# Fitting an antibody to a DUF4258 surface

How does a binder cover a surface that is partly charged and partly greasy? This site on a DUF4258 domain-containing protein from the Microgenomates group mixes acidic, basic and nonpolar side chains across helices, strands and loops. Charges buried there need partners, while nonpolar patches need a matching shape.

Target sequence: MPRYVYTLHAQLKLKKESAAKLGINKIKIEKIIQYPEALDESEKPVIIAIGKLTETLSLNVPYRKVKDKVRIITFYPARRGRYESKILSGR

Starting antibody Fv: VH: EVQLQQSGAELVRAGSSVKMSCKASGYTFTDSYMNWVKQRPGQGLEWIGYINSDDGDTKYNEKFKGKTTLTVDKSSSTAYMQLRSLTSEDSAVYFCARMFGREPLFLFTYWGQGTTLTVSS VL: DIQMTQTTSSLSASLGDRVTISCRASQDIQGSLNWYQQKPDGTVKLLIYYADLLQSGVPSRFSGSGSGTDYSLTISNLEQEDIATYFCQQSSSGPATFGGGTKLEIK

The predicted pose of the binder on its target:
Amino acid sequence: MPRYVYTLHAQLKLKKESAAKLGINKIKIEKIIQYPEALDESEKPVIIAIGKLTETLSLNVPYRKVKDKVRIITFYPARRGRYESKILSGR
Amino acid sequence: EVQLQQSGAELVRAGSSVKMSCKASGYTFTDSYMNWVKQRPGQGLEWIGYINSDDGDTKYNEKFKGKTTLTVDKSSSTAYMQLRSLTSEDSAVYFCARMFGREPLFLFTYWGQGTTLTVSS
Amino acid sequence: DIQMTQTTSSLSASLGDRVTISCRASQDIQGSLNWYQQKPDGTVKLLIYYADLLQSGVPSRFSGSGSGTDYSLTISNLEQEDIATYFCQQSSSGPATFGGGTKLEIK
């Protein structure tokens, strides 16, 4: 299990009522990093993990690896799209 | 490598319009937003607006609405900014900047070299 | 709009020094603070994002810190190439806004 470290921004964002209403917590974020539906690697060394949040929303999780740690930079919901297929096909 | 190449310096008369360009390479142009930033001599930076390079959707700083039009040409991976009704207040260096991610996060990861605009009376 | 203030407009230091550049937001920006370097030739690059994350390719002598309304950029062991103007920028809410810049000169 990698060691997950959240930016101050991400920690504060997790405390907001809007995150709770969407079921966003550390467990969800870390599972999306471990088992993403898609990855966007266009901004290496930052990788955006993309996974299901609701039937209509994905959760996008920018992170990067620093030494032995996975730094979670932020997270944001976005409408579910088809860009996952082109990212996966590039893997 | 990501590169943003901006068009050359412009000297134009007050009252006219100018259109400058920002050609992108080294990444998939339609995957991000292009931003424009104004810098007057000896002054700070002002965000002008962004354009989604995929669908052309725009957002403008209210200060620049009516002055500025942003467009893209996907076939040439080029973003454009047009300024109209030019005054001396428009004399500045204008930057294009690529925004991180596929949502407007306002993190500007790569910048063009800038285009100097001089407006003469 | 969130106003960003860099009270020090210019600053002079010696090679090898440690300098700290301050940036203050008019309201809590929750760590959504980025730093940019503008070299004398006008070129701009991202140094630090989300207050303390170092952009790829930026030397480790650059670091960022802060929270709430108060943020800083620290440059340790100054080198000649660090002659530049440094801008903070908040990404907490639109429109994106920048500090007035701090020009660093080396004596």

Every structure and outcome here comes from computation, and none from a laboratory measurement. Residues are numbered sequentially along each chain, with binder residues marked heavy or light. Each design is made from, and compared with, the best so far, called the template.

## 1. Light G31A and Y49D

With light G31A and Y49D, would you call the design a stronger or weaker binder?

Prediction: Much weaker. In the template, light Gly31 has no steady contact, while the framework residue light Tyr49 hydrogen-bonds to target Arg64 and lies against Ile73. The new design has no reliable pose. Losing the ring is a plausible cause, but this pair cannot separate the substitutions. The template stays.

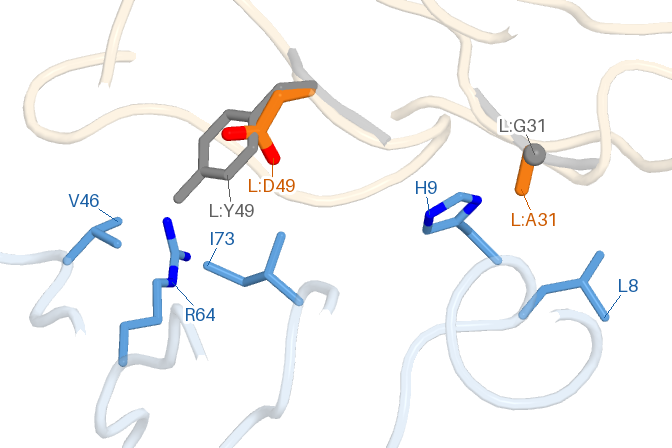
Light G31A and Y49D are laid onto the template's pose near target His9, Arg64 and Ile73, with old side chains gray, new ones orange and target residues blue. Each close-up shows one of several predicted models, with close polar atoms joined by dashes; the discussion ignores those that don't recur across predictions.

## 2. Heavy F100P

Is heavy F100P any cause for concern?

Prediction: Yes, binding worsens greatly. Heavy Phe100, in CDR-H3, nestles against target Glu43, Val46, Ile48 and Pro62, a largely nonpolar patch. With proline, no convincing complex emerges. Proline offers less surface and restricts the backbone, and either could explain the loss. Phenylalanine is kept.

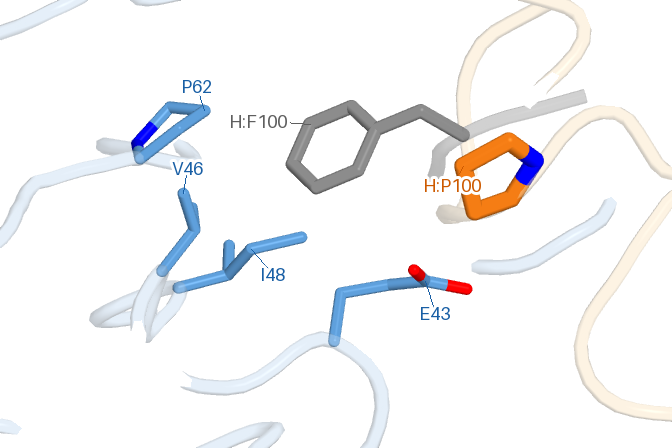
Heavy F100P is shown with target Glu43, Val46, Ile48 and Pro62.

## 3. Light S32T and L53R

What verdict would you give light S32T with L53R?

Prediction: Strongly unfavourable for binding. Light Ser32 hydrogen-bonds to target His9, and light Leu53 rests on Arg71 and Ile73. The altered Fv cannot be placed with confidence. A new arginine may repel Arg71, or threonine's methyl may crowd His9. Neither substitution is isolated, and neither is kept.

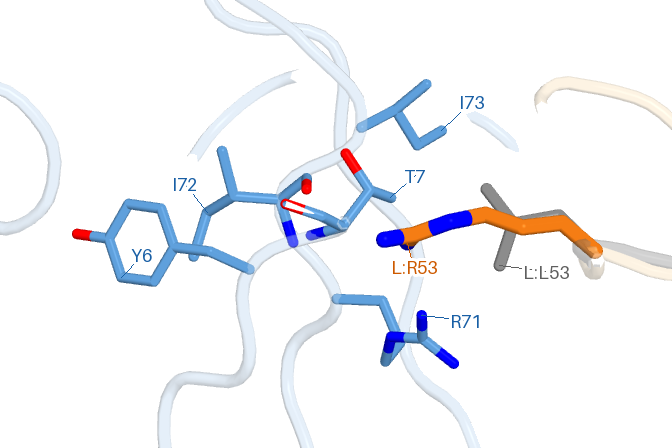
Light L53R is laid onto the template's pose near target Thr7, Arg71 and Ile73.

## 4. Heavy R102E and Y110N

What is the expected outcome of heavy R102E with Y110N?

Prediction: Probably much diminished binding. In CDR-H3, heavy Arg102 forms a salt bridge with target Asp40 and leans on Tyr83, whereas heavy Tyr110 only grazes Glu43. The new pose is uncertain. Putting an acid opposite Asp40 could cause repulsion, though losing the tyrosine may also matter. The template is unchanged.

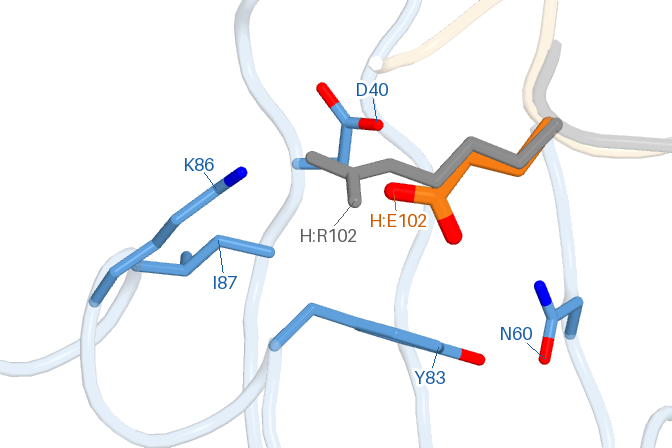
Heavy R102E is laid onto the template's pose near target Asp40, Tyr83 and Lys86.

## 5. Heavy R98Q

If heavy R98Q is made, is the binder stronger or weaker?

Prediction: Far weaker. Heavy Arg98, at the base of CDR-H3, makes a salt bridge with target Glu43. Glutamine can hydrogen-bond but has no charge, and the design finds no dependable pose. This suggests that the positive charge matters, although arginine may also support the loop. Arginine remains.

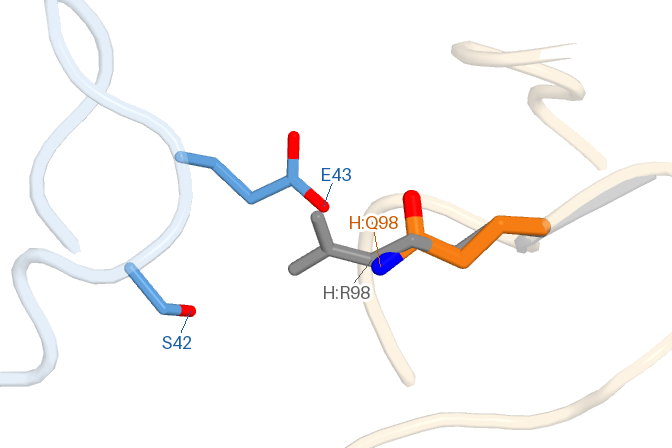
Heavy R98Q is laid onto the template's pose beside target Ser42 and Glu43.

## 6. Light Q30E

Should we worry about light Q30E?

Prediction: No, it should enhance binding. Light Gln30, in CDR-L1, lies against target Leu12. Glutamate keeps that contact and adds a salt bridge to Lys16. The two side chains have almost the same shape, so the gain probably comes from the charge. This design becomes the template.

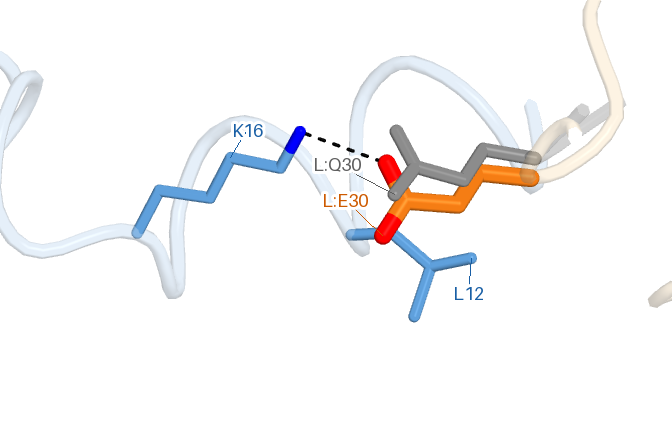
Light Q30E is shown with target Leu12 and Lys16.

## 7. Heavy R102G and E103S

How would you judge heavy R102G with E103S?

Prediction: Neutral; binding is about flat. In the template, heavy Arg102 pairs with target Asp40 and contacts Tyr83 and Lys86. Heavy Glu103 pairs with Arg82, hydrogen-bonds to Tyr83 and touches Tyr76. Afterwards, both positions engage only Tyr76, glycine through a backbone hydrogen bond and serine through packing.

The contacts do not explain why so much can go at so little cost. They do suggest that Arg102's salt bridge can be spared in this setting. The template stays.

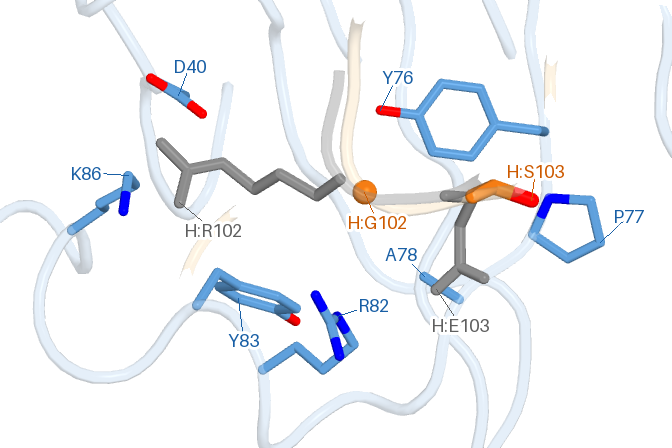
Heavy R102G and E103S are shown with target Asp40, Tyr76, Arg82, Tyr83 and Lys86.

## 8. Heavy L105Y and light G31Q

What do you expect from heavy L105Y with light G31Q?

Prediction: Probably far poorer binding. Heavy Leu105, in CDR-H3, sits against target Tyr76, and light Gly31 just brushes His9. With both enlarged, no trustworthy pose remains. Crowding is possible at either position, so neither can take the blame alone. Both substitutions are dropped.

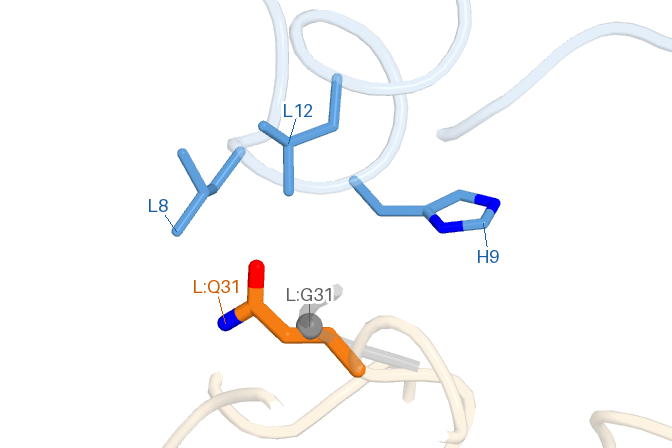
Light G31Q is shown near target Leu8, His9 and Leu12.

## 9. Heavy D31W and light D52E

Would heavy D31W with light D52E make a stronger or weaker binder?

Prediction: Stronger. Heavy Asp31, in CDR-H1, hardly reaches target Lys86, whereas tryptophan lies against Ser42 and Ile87. Light Asp52, in CDR-L2, starts out paired with target Arg71 but only skims it in the current template. The longer glutamate touches Thr7 and hydrogen-bonds to the backbone of Leu8.

Heavy Glu103 meanwhile loses its bonds to target Arg82 and Tyr83. The added reach seems to outweigh this, though the credit cannot be divided. Both substitutions enter the template.

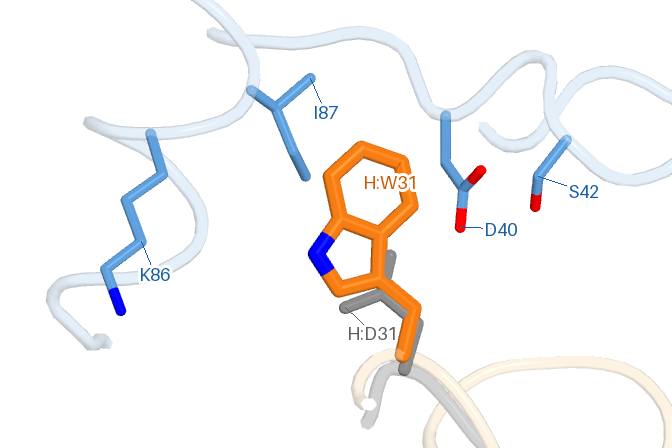
Heavy D31W is shown with target Asp40, Ser42, Lys86 and Ile87.

## 10. Heavy S32K

Is there reason to be wary of heavy S32K?

Prediction: No, binding should improve. Heavy Ser32, in CDR-H1, has no lasting contact. Lysine reaches target Ser42 with a hydrogen bond and Glu43 with a salt bridge, so this acidic spot appears to welcome further positive charge. Heavy Glu103 regains its salt bridge to Arg82, while heavy Trp31 slips off Ile87. This is the new template.

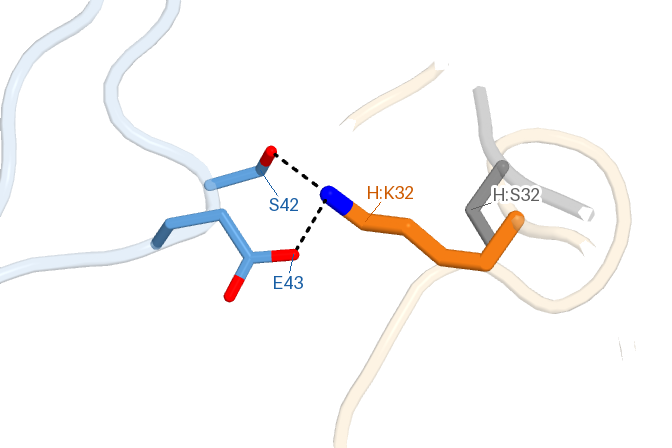
Heavy S32K is shown with target Ser42 and Glu43.

## 11. Heavy L105F

What is your verdict on heavy L105F?

Prediction: Unfavourable; binding goes down. Heavy Leu105 rests on target Tyr76, and phenylalanine keeps that contact while adding Thr74. The contacts alone do not account for the decline. A rigid ring may fit less comfortably, which would also agree with the tyrosine in design 8. Leucine stays.

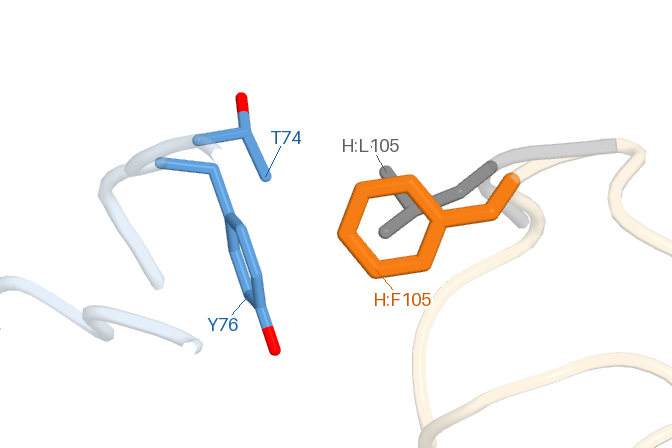
Heavy L105F is shown with target Thr74 and Tyr76.

## 12. Light G31V and L54Q

What outcome is likely for light G31V with L54Q?

Prediction: Probably unchanged binding. Where light Gly31 grazes target His9, valine packs against Leu8 and His9. Light Leu54, in CDR-L2, has a backbone hydrogen bond to Arg64, but glutamine makes no steady contact. Elsewhere, light Glu30 leaves Leu12, light Ser32 loses its bond to His9, and heavy Asp54 loses its salt bridge to Lys86.

Gains and losses may cancel, and light position 31 can evidently hold more than glycine. The template is retained.

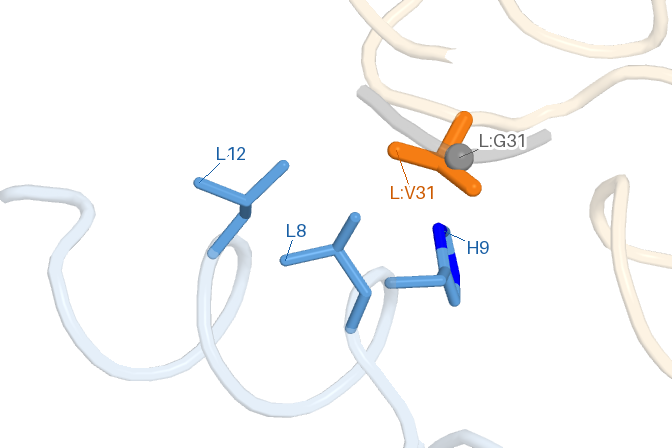
Light G31V is shown with target Leu8, His9 and Leu12.

## 13. Light Y49D

If light Y49D is made alone, is binding stronger or weaker?

Prediction: Much weaker. Light Tyr49's hydrogen bond to target Arg64 and packing on Ile73 both vanish, and light Glu52 loses touch with Thr7. An acid near an arginine may look attractive, but aspartate makes no steady contact, probably because it is too short. This substitution could by itself explain design 1, although the template has since changed. Tyrosine is kept.

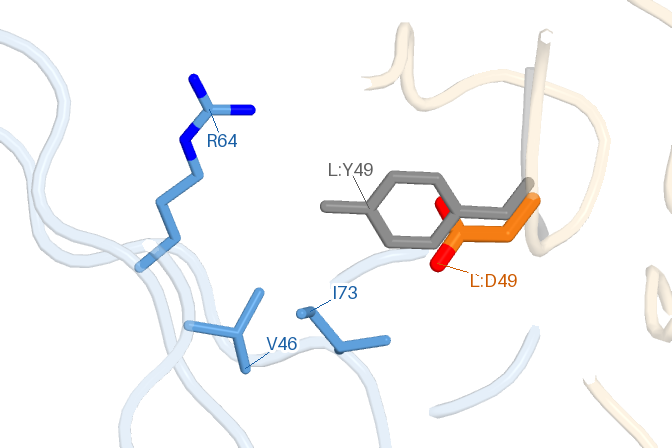
Light Y49D is shown with target Val46, Arg64 and Ile73.

## 14. Heavy E103A

Should heavy E103A concern us?

Prediction: Yes, binding worsens. Heavy Glu103 lies against target Tyr76, Ala78 and Tyr83, with a salt bridge to Arg82 and a hydrogen bond to Tyr83. Alanine retains only Tyr76, and heavy Asp54 loses its pairing with Lys86.

The lost polar contacts may be responsible. Yet serine is tolerated here alongside heavy R102G in design 7, so glutamate's value seems to depend on its surroundings. The template stays.

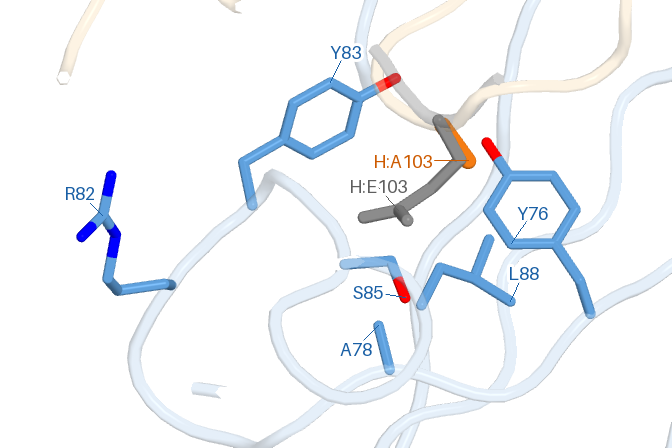
Heavy E103A is shown with target Tyr76, Ala78, Arg82 and Tyr83.

## 15. Heavy L105T

How would you rate heavy L105T?

Prediction: Unfavourable; binding drops. Threonine touches target Tyr76 as leucine does, but is shorter and more polar, and the salt bridge from heavy Asp54 to Lys86 disappears. Since the aromatic replacements also fare poorly, leucine's particular size and shape seem to suit this spot. It remains in the template.

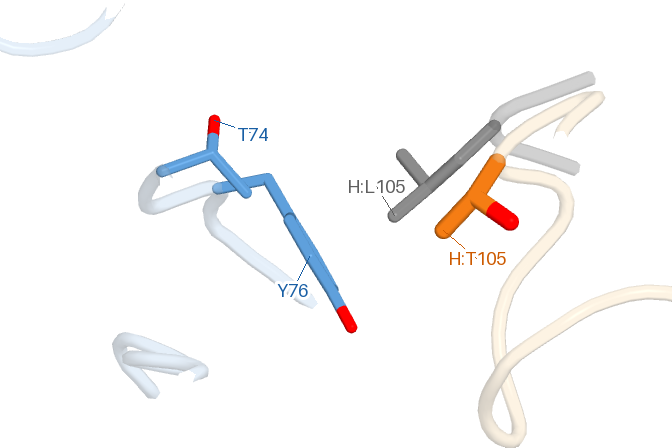
Heavy L105T is shown with target Thr74 and Tyr76.

## 16. Heavy F100W

What is the expected effect of heavy F100W?

Prediction: Probably diminished binding. Tryptophan keeps heavy Phe100's contacts with target Glu43, Val46 and Pro62 but misses Ile48. Light Leu54 also loses its backbone bond to Arg64. The larger ring may seat less well, and together with the proline result this points to a patch that suits phenylalanine's shape. Tryptophan is not adopted.

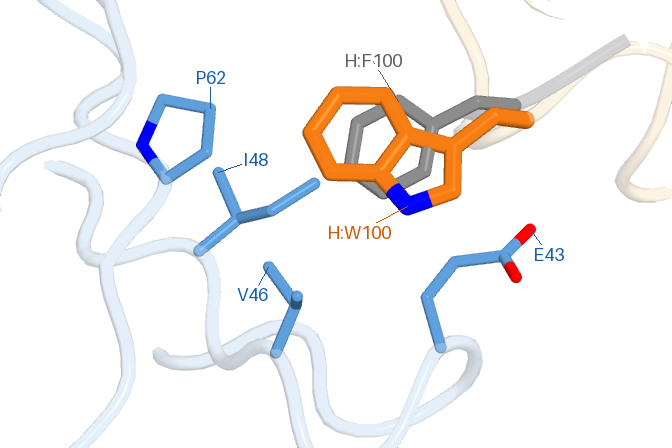
Heavy F100W is shown with target Glu43, Val46, Ile48 and Pro62.

## What this target wants

The best is design 10, carrying heavy D31W and S32K with light Q30E and D52E. It is predicted to bind far better than the starting Fv, and its modelled interface is confident.

Final sequence: VH: EVQLQQSGAELVRAGSSVKMSCKASGYTFTWKYMNWVKQRPGQGLEWIGYINSDDGDTKYNEKFKGKTTLTVDKSSSTAYMQLRSLTSEDSAVYFCARMFGREPLFLFTYWGQGTTLTVSS VL: DIQMTQTTSSLSASLGDRVTISCRASQDIEGSLNWYQQKPDGTVKLLIYYAELLQSGVPSRFSGSGSGTDYSLTISNLEQEDIATYFCQQSSSGPATFGGGTKLEIK

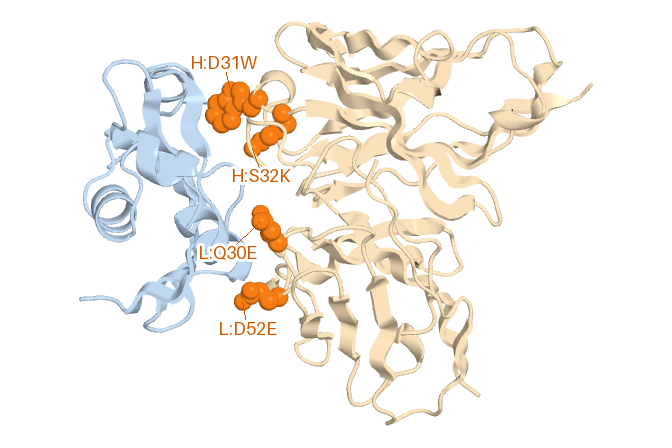
The whole final complex is shown with the target pale blue, the binder pale orange and side chains that differ from the start as orange spheres.

The predictions favor a core of well-fitted side chains: heavy Phe100 on target Val46, Ile48 and Pro62, heavy Leu105 on Tyr76, and light Tyr49 spanning Arg64 and Ile73. Light Tyr50 and Leu53 also cover Ile73, though neither is tested alone.

Around that core, they favor complementary charges. Heavy Arg98 and Lys32 meet target Glu43, light Glu30 meets Lys16 and, depending on context, heavy Glu103 meets Arg82. Heavy Trp31 at Ser42 and light Glu52 at Thr7 and Leu8 are favored as a pair.

They argue against neutralizing heavy Arg98, shortening light Tyr49 to aspartate, or replacing heavy Phe100 or Leu105 with the larger or smaller residues tried. More tentatively, since the evidence comes from paired substitutions, avoid an acid facing target Asp40 or an arginine facing Arg71.